Varying an antibody Fv against a bacterial CENP-V/GFA domain protein

The starting design is an antibody Fv that rests loops from both its heavy and light chains against a bacterial CENP-V/GFA domain-containing protein. All structures and binding effects described here are predicted by computation, and none has been measured.

Target sequence: MTTTGGCYCGEIRYEADGEPVMKGECHCRECQYLTGGQANDFMAMPTAGFRYTKGEPKKFKRSDLDHAVTREFCGTCGTHILTRSPALPDAVILKVGSLDDTSLFGQPQVVMQTADAPSFHHIPEGIPSFERFPG

Starting design: VH: EVQLVQSGAEVKKPGSSVKVSCKASGYTFNNYNISWVRQAPGQGLEWMGEIKLFIEITYYAQKFQGRVTITADESTSTAYMELSSLRSEDTAVYYCARSKLLSPTALLYWGQGTLVTVSS VL: NFMLTQPHSVSESPGKTVTISCTRSSGNIEGNSVQWYQQRPGSAPTTVIYRNSDRPSGVPDRFSGSIDSSSNSASLTISGLKTEDEADYYCQSSDVIINILVFGGGTKLTVL

This is the structural model for those sequences.
Amino acid sequence: MTTTGGCYCGEIRYEADGEPVMKGECHCRECQYLTGGQANDFMAMPTAGFRYTKGEPKKFKRSDLDHAVTREFCGTCGTHILTRSPALPDAVILKVGSLDDTSLFGQPQVVMQTADAPSFHHIPEGIPSFERFPG
Amino acid sequence: EVQLVQSGAEVKKPGSSVKVSCKASGYTFNNYNISWVRQAPGQGLEWMGEIKLFIEITYYAQKFQGRVTITADESTSTAYMELSSLRSEDTAVYYCARSKLLSPTALLYWGQGTLVTVSS
Amino acid sequence: NFMLTQPHSVSESPGKTVTISCTRSSGNIEGNSVQWYQQRPGSAPTTVIYRNSDRPSGVPDRFSGSIDSSSNSASLTISGLKTEDEADYYCQSSDVIINILVFGGGTKLTVL
Repeated sequence: MTTTGGCYCGEIRYEADGEPVMKGECHCRECQYLTGGQANDFMAMPTAGFRYTKGEPKKFKRSDLDHAVTREFCGTCGTHILTRSPALPDAVILKVGSLDDTSLFGQPQVVMQTADAPSFHHIPEGIPSFERFPG
Repeated sequence: EVQLVQSGAEVKKPGSSVKVSCKASGYTFNNYNISWVRQAPGQGLEWMGEIKLFIEITYYAQKFQGRVTITADESTSTAYMELSSLRSEDTAVYYCARSKLLSPTALLYWGQGTLVTVSS
Repeated sequence: NFMLTQPHSVSESPGKTVTISCTRSSGNIEGNSVQWYQQRPGSAPTTVIYRNSDRPSGVPDRFSGSIDSSSNSASLTISGLKTEDEADYYCQSSDVIINILVFGGGTKLTVL
């Protein structure tokens, strides 16, 4: 399967081969900054199958953290594309909002970081939920 | 402490099936993956397949597709591997091993192994 | 599918350094992280390196791992060799797109 997407303005395009390693929903404060207040729905996709086909993202990584993630986004329109984590070298954390077909997400398989969820976040019933990370 | 304790050695005839168990303790069973790896006498390690307990999906190596079945019983925290249509070349030590959901390729905890001997 | 090629055997003297190679035949080693396992005769494997270069708790820092994307290979380096390091060593990688794991053929390390 090849998944396609990009930023809102069209300057960044990508392809991602393979099936999602995991489909998740993260309620952490860092994700809230990225989404503007809501939880972040993401698909962890194989790093080996991911490629930008047009444009290059801007990158942000906190310099004050030892194991900081790298966030990649469009420098023109601000659309967040993905996160790369040192703890997950074999996957890119693809932001669902950047998909051409957002229906590929369906629903999350796991919900995480609910300890940070403000009262206005809806936490889906019947899906395994974790105050922090699953294992 | 994390432990994976496997069932005892078995002697089987060609054409029969074997089912090896792997009982897990010391962690939340459903939050991890269980792989099965075998090693024939004097040979290397060979991955057979895995079950991703959290999402209830099973993957098999192409060589074993159709002959191996990997299952789990969450109530007893036990994973199973069943290999059917046994041949003499299936004589091996069979291991279960655990990986994390989000680091599924790293087998950090191993069972003690189960010797399965297939002889006429 | 792909293969991981290791030397059949390596040997070196106590106190010295040995490097065991692991070359991937197709697909990129980058993005398909490499693990290394130690196996002594009659025992189950134990993990000495995962995620290319990380050590599990209890593994001494004289064990190190690296990858080289240009040669599509991984290396296990053991410095300050001890006689108890004599074992079989297996590299392992994956094709994360199709969810398979592959072991290398193994390397017998002899400490002379």

Residues are numbered sequentially along each chain. Heavy-chain Asn31, Phe54 and Ile55 cover a patch formed by target Gln109, Val110, Pro128 and Phe130, while heavy-chain Leu102 meets target Met22. Light-chain Ser33 and Arg51 hold the target loop running from Ala87 to Asp90, and light-chain Val96 and Ile97 lie against target Pro46, Ala48 and Gly49. Each candidate is compared with the parent sequence, meaning the best design so far.

The first candidate, light-chain p.Asn32Tyr in CDR-L1, is predicted to weaken binding greatly. The asparagine only grazes target Ala48 and Asp90, and with tyrosine the complex cannot be modelled reliably. The ring may need more room than this spot offers.

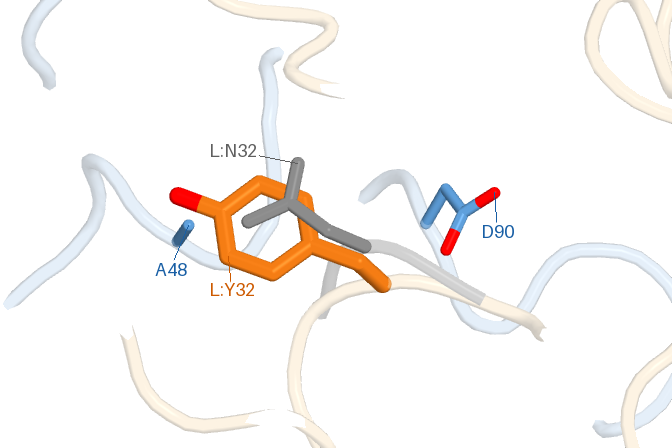
Light-chain p.Asn32Tyr beside target Ala48 and Asp90, with the old side chain in gray, the new one in orange and target residues in blue. Here and below, any dashes link polar atoms that lie close in one sampled model; only those that persist from model to model count as bonds in the text.

Next door, light-chain p.Ser33Lys sharply reduces predicted binding. The serine hydrogen-bonds to target Asp90 through both backbone and side chain. Lysine might seem a natural partner for an aspartate, but this candidate has no dependable binding position. Its long side chain probably cannot reproduce the close fit of serine.

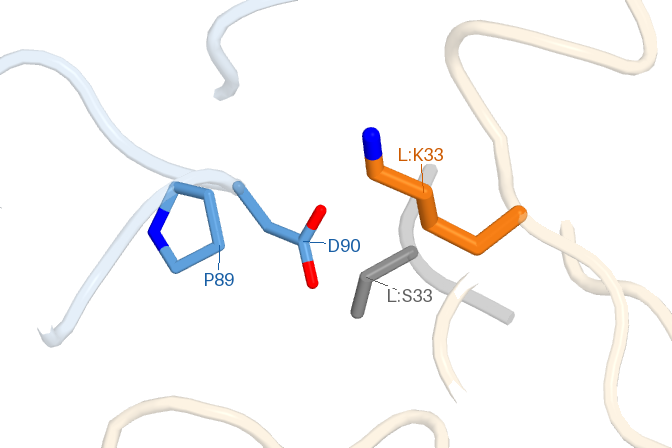
Light-chain p.Ser33Lys with target Pro89 and Asp90.

With light-chain p.Ile97Asp in CDR-L3, predicted binding is much reduced. Isoleucine rests on Ala48 and Gly49 in a short target helix. The new complex is too uncertain to interpret, though a charged group would be expected to pay for shedding water against such a nonpolar surface.

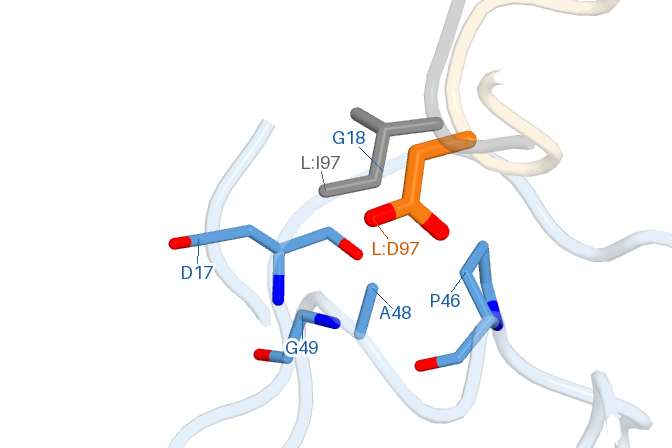
Light-chain p.Ile97Asp, laid onto the earlier design's pose, near target Pro46, Ala48 and Gly49.

Light-chain p.Gly31Lys is predicted to weaken binding severely. This CDR-L1 glycine sits just within reach of target Thr47, Ala48, Pro89 and Asp90, and no trustworthy arrangement emerges for the lysine version. Glycine's small size or backbone freedom may matter here. The starting design remains the parent sequence.

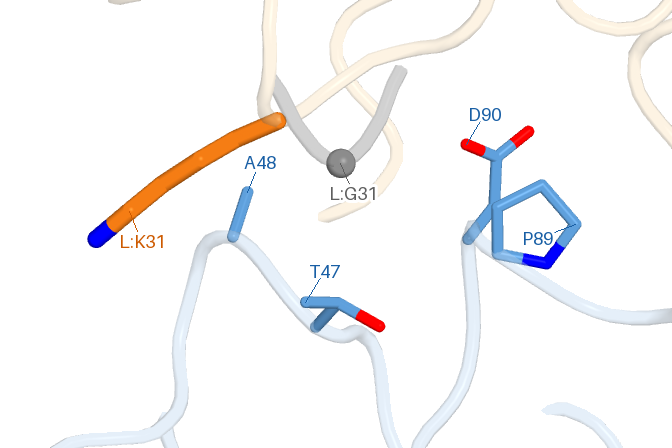
Light-chain p.Gly31Lys among target Thr47, Ala48, Pro89 and Asp90.

Light-chain p.Val96Leu in CDR-L3 greatly improves predicted binding. Valine touches target Pro46, and leucine keeps that contact while extending to target Asp90. Heavy-chain Thr105 also gains a hydrogen bond to the same aspartate. The extra carbon seems to fill a gap and help both chains settle around Asp90. This candidate becomes the parent sequence.

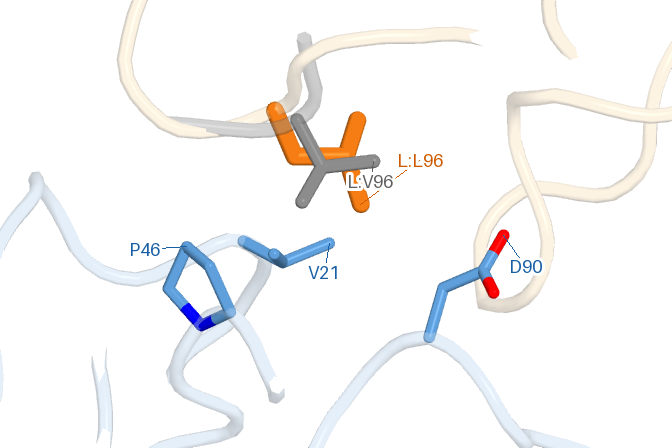
Light-chain p.Val96Leu with target Val21, Pro46 and Asp90.

For light-chain p.Ser33His, predicted binding falls steeply, so serine stays. The histidine version cannot be placed on the target with confidence, leaving the fate of the hydrogen bonds to target Asp90 unknown. Taken with the lysine result, this suggests that a hydrogen-bond donor must also be small to work here.

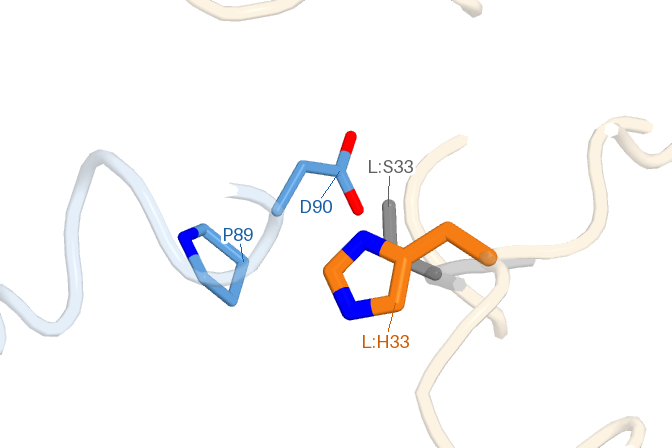
Light-chain p.Ser33His next to target Pro89 and Asp90.

Heavy-chain p.Ile55Leu in CDR-H2 is predicted to strengthen binding. Both side chains lean on target Gln109, so the local contact does not explain the gain. Elsewhere, heavy-chain Ser103 picks up a hydrogen bond to the backbone of target Ala87, perhaps because moving the side-chain branch lets the Fv sit a little differently. The leucine is carried forward.

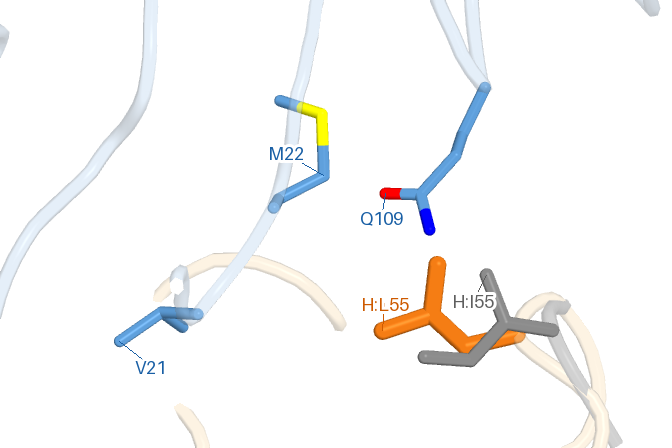
Heavy-chain p.Ile55Leu with target Val21, Met22 and Gln109.

Heavy-chain p.Asn31Ile in CDR-H1 leaves predicted binding essentially unchanged. Isoleucine keeps the contact with target Phe130 and adds Pro128. Heavy-chain Tyr32 and Lys100 now reach target Gly135, and heavy-chain Phe54 reaches target Gln109. However, the heavy-chain Ser103 hydrogen bond disappears, as does the contact between light-chain Leu96 and target Asp90. Gains and losses appear to cancel, and asparagine is kept.

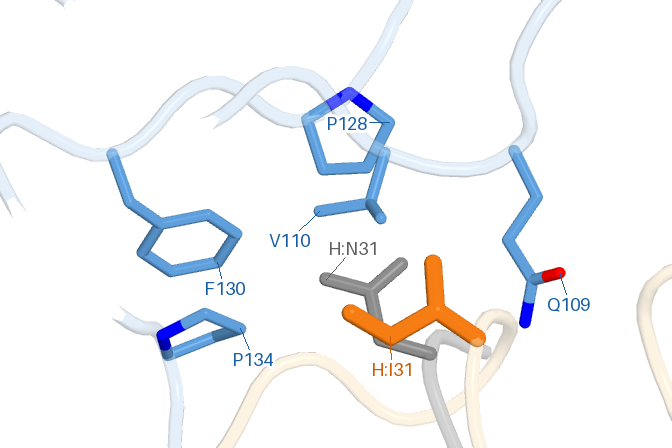
Heavy-chain p.Asn31Ile near target Pro128 and Phe130, with the old binder laid onto the new pose.

Adding a hydroxyl through heavy-chain p.Phe54Tyr in CDR-H2 reduces predicted binding. Phenylalanine lies against target Val110, Pro128 and Phe130, whereas tyrosine meets Gln109 instead, possibly because its polar tip suits that greasy patch poorly. The heavy-chain Ser103 hydrogen bond is lost too. New contacts from heavy-chain Tyr32 and Leu101 apparently do not compensate, and the parent sequence stands.

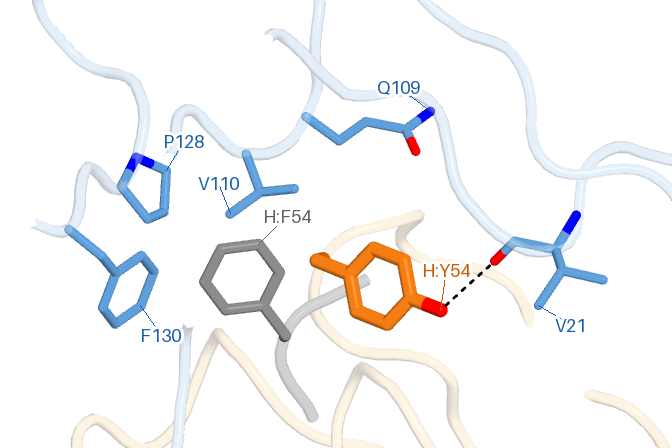
Heavy-chain p.Phe54Tyr with target Gln109, Val110, Pro128 and Phe130.

Light-chain p.Ile97Phe is predicted to weaken binding by a wide margin. In the parent sequence, isoleucine touches target Pro46 and Gly49. Phenylalanine retains these and spreads onto Asp17, Gly18 and Ala48, so lost contacts cannot account for the result. The ring may crowd the site, and the replacement is dropped.

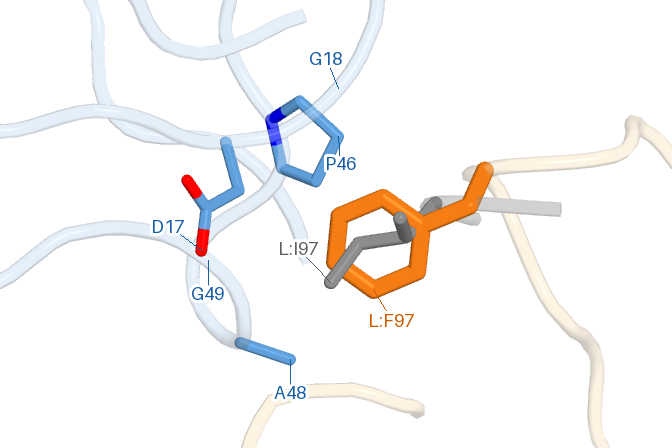
Light-chain p.Ile97Phe among target Asp17, Gly18, Pro46, Ala48 and Gly49.

After heavy-chain p.Asn31Leu, predicted binding is about the same. Leucine reaches target Val110 and Pro128 as well as Phe130, and heavy-chain Thr28 and Tyr32 gain contacts. Meanwhile heavy-chain Phe54 trades Val110 and Pro128 for target Gln109, which heavy-chain Leu55 lets go. The leucine seems largely to take over surface that a neighbour already covered. Asparagine again stays.

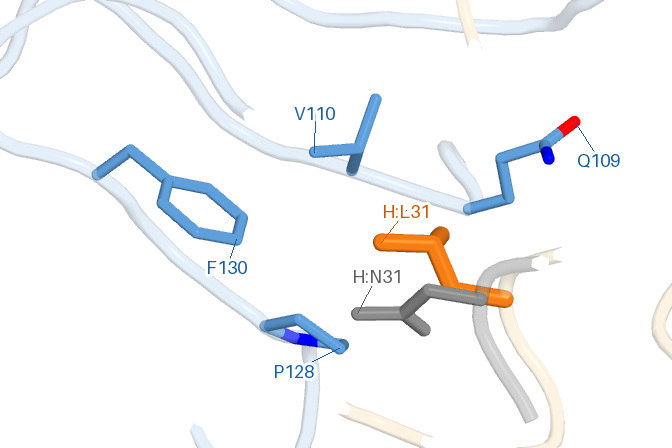
Heavy-chain p.Asn31Leu near target Val110, Pro128 and Phe130, with the old binder laid onto the new pose.

With heavy-chain p.Phe54Ile, predicted binding is improved. Isoleucine holds on to target Phe130 but gives up the ring's contacts with Val110 and Pro128, so the contacts alone offer no explanation. A compact nonpolar side chain may simply fit with less strain. This replacement joins the parent sequence.

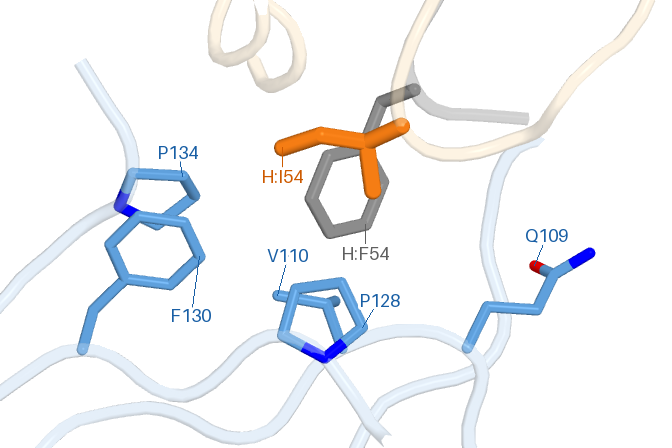
Heavy-chain p.Phe54Ile with target Val110, Pro128 and Phe130.

At the same position, heavy-chain p.Ile54His is predicted to weaken binding greatly. Histidine leaves target Phe130 and lies against Gln109, much as tyrosine did. Both results suggest that this position prefers a fully nonpolar side chain that stays with Phe130. Isoleucine is retained.

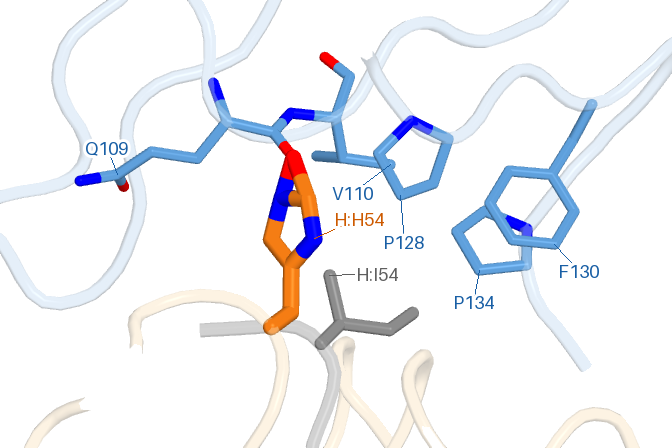
Heavy-chain p.Ile54His beside target Gln109 and Phe130.

Light-chain p.Leu96Tyr reduces predicted binding. Like leucine, tyrosine contacts target Pro46 and Asp90, and it adds a contact with Val21 and a hydrogen bond to Asp90. Light-chain Ile97 also reaches target Asp17 and Gly18. Yet heavy-chain Thr105 loses its own bond to Asp90, so the bulky ring may be displacing a better-placed partner. Leucine stays.

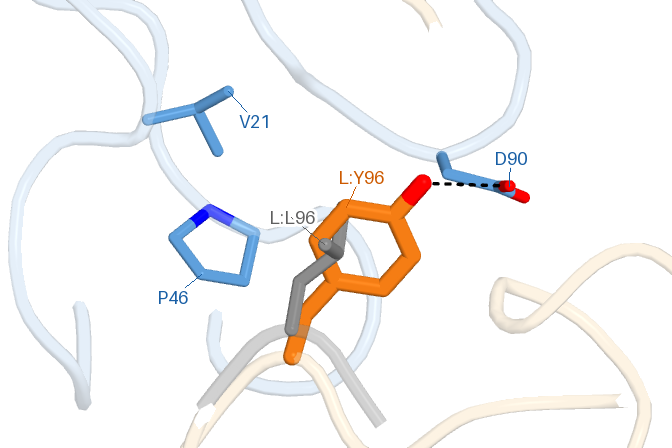
Light-chain p.Leu96Tyr with target Val21, Pro46 and Asp90.

The best design overall combines light-chain p.Val96Leu with heavy-chain p.Ile55Leu and p.Phe54Ile. Its interface is modelled with confidence, and its predicted binding is greatly improved over the start.

Final design: VH: EVQLVQSGAEVKKPGSSVKVSCKASGYTFNNYNISWVRQAPGQGLEWMGEIKLILEITYYAQKFQGRVTITADESTSTAYMELSSLRSEDTAVYYCARSKLLSPTALLYWGQGTLVTVSS VL: NFMLTQPHSVSESPGKTVTISCTRSSGNIEGNSVQWYQQRPGSAPTTVIYRNSDRPSGVPDRFSGSIDSSSNSASLTISGLKTEDEADYYCQSSDLIINILVFGGGTKLTVL

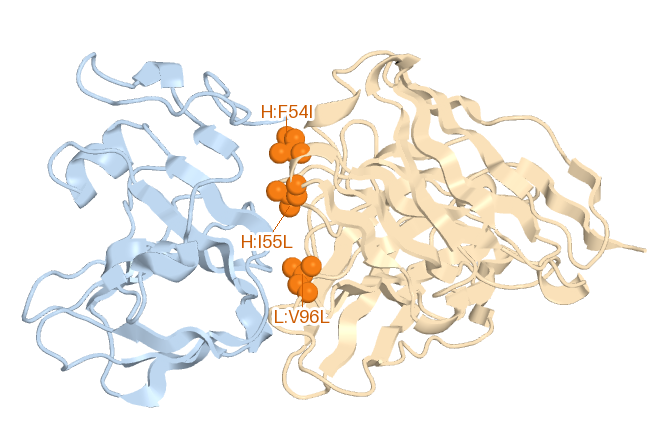
The final complex, with the target in pale blue, the binder in pale orange and side chains that differ from the start as orange spheres.

The predictions favor a binder that fits closely around target Asp90, with hydrogen bonds from small light-chain Ser33 and heavy-chain Thr105, and a leucine at light-chain position 96 spanning target Pro46 and Asp90. Light-chain Arg51 holds target Ala87 and Pro89, while heavy-chain Leu101 and Leu102 together cover target Met22, Phe133 and Pro134, although those binder positions and Thr105 were never varied.

Medium-sized aliphatic side chains are also favored elsewhere: isoleucine at heavy-chain 54 against target Phe130, leucine at heavy-chain 55 against target Gln109, and isoleucine at light-chain 97 against target Pro46. Heavy-chain 31 accepts asparagine, isoleucine or leucine about equally. The predictions argue against large side chains at light-chain 31 to 33, polar rings at heavy-chain 54, aromatic rings at light-chain 96 or 97, and a negative charge at light-chain 97. On this target, a suitable shape appears to matter more than touching extra residues.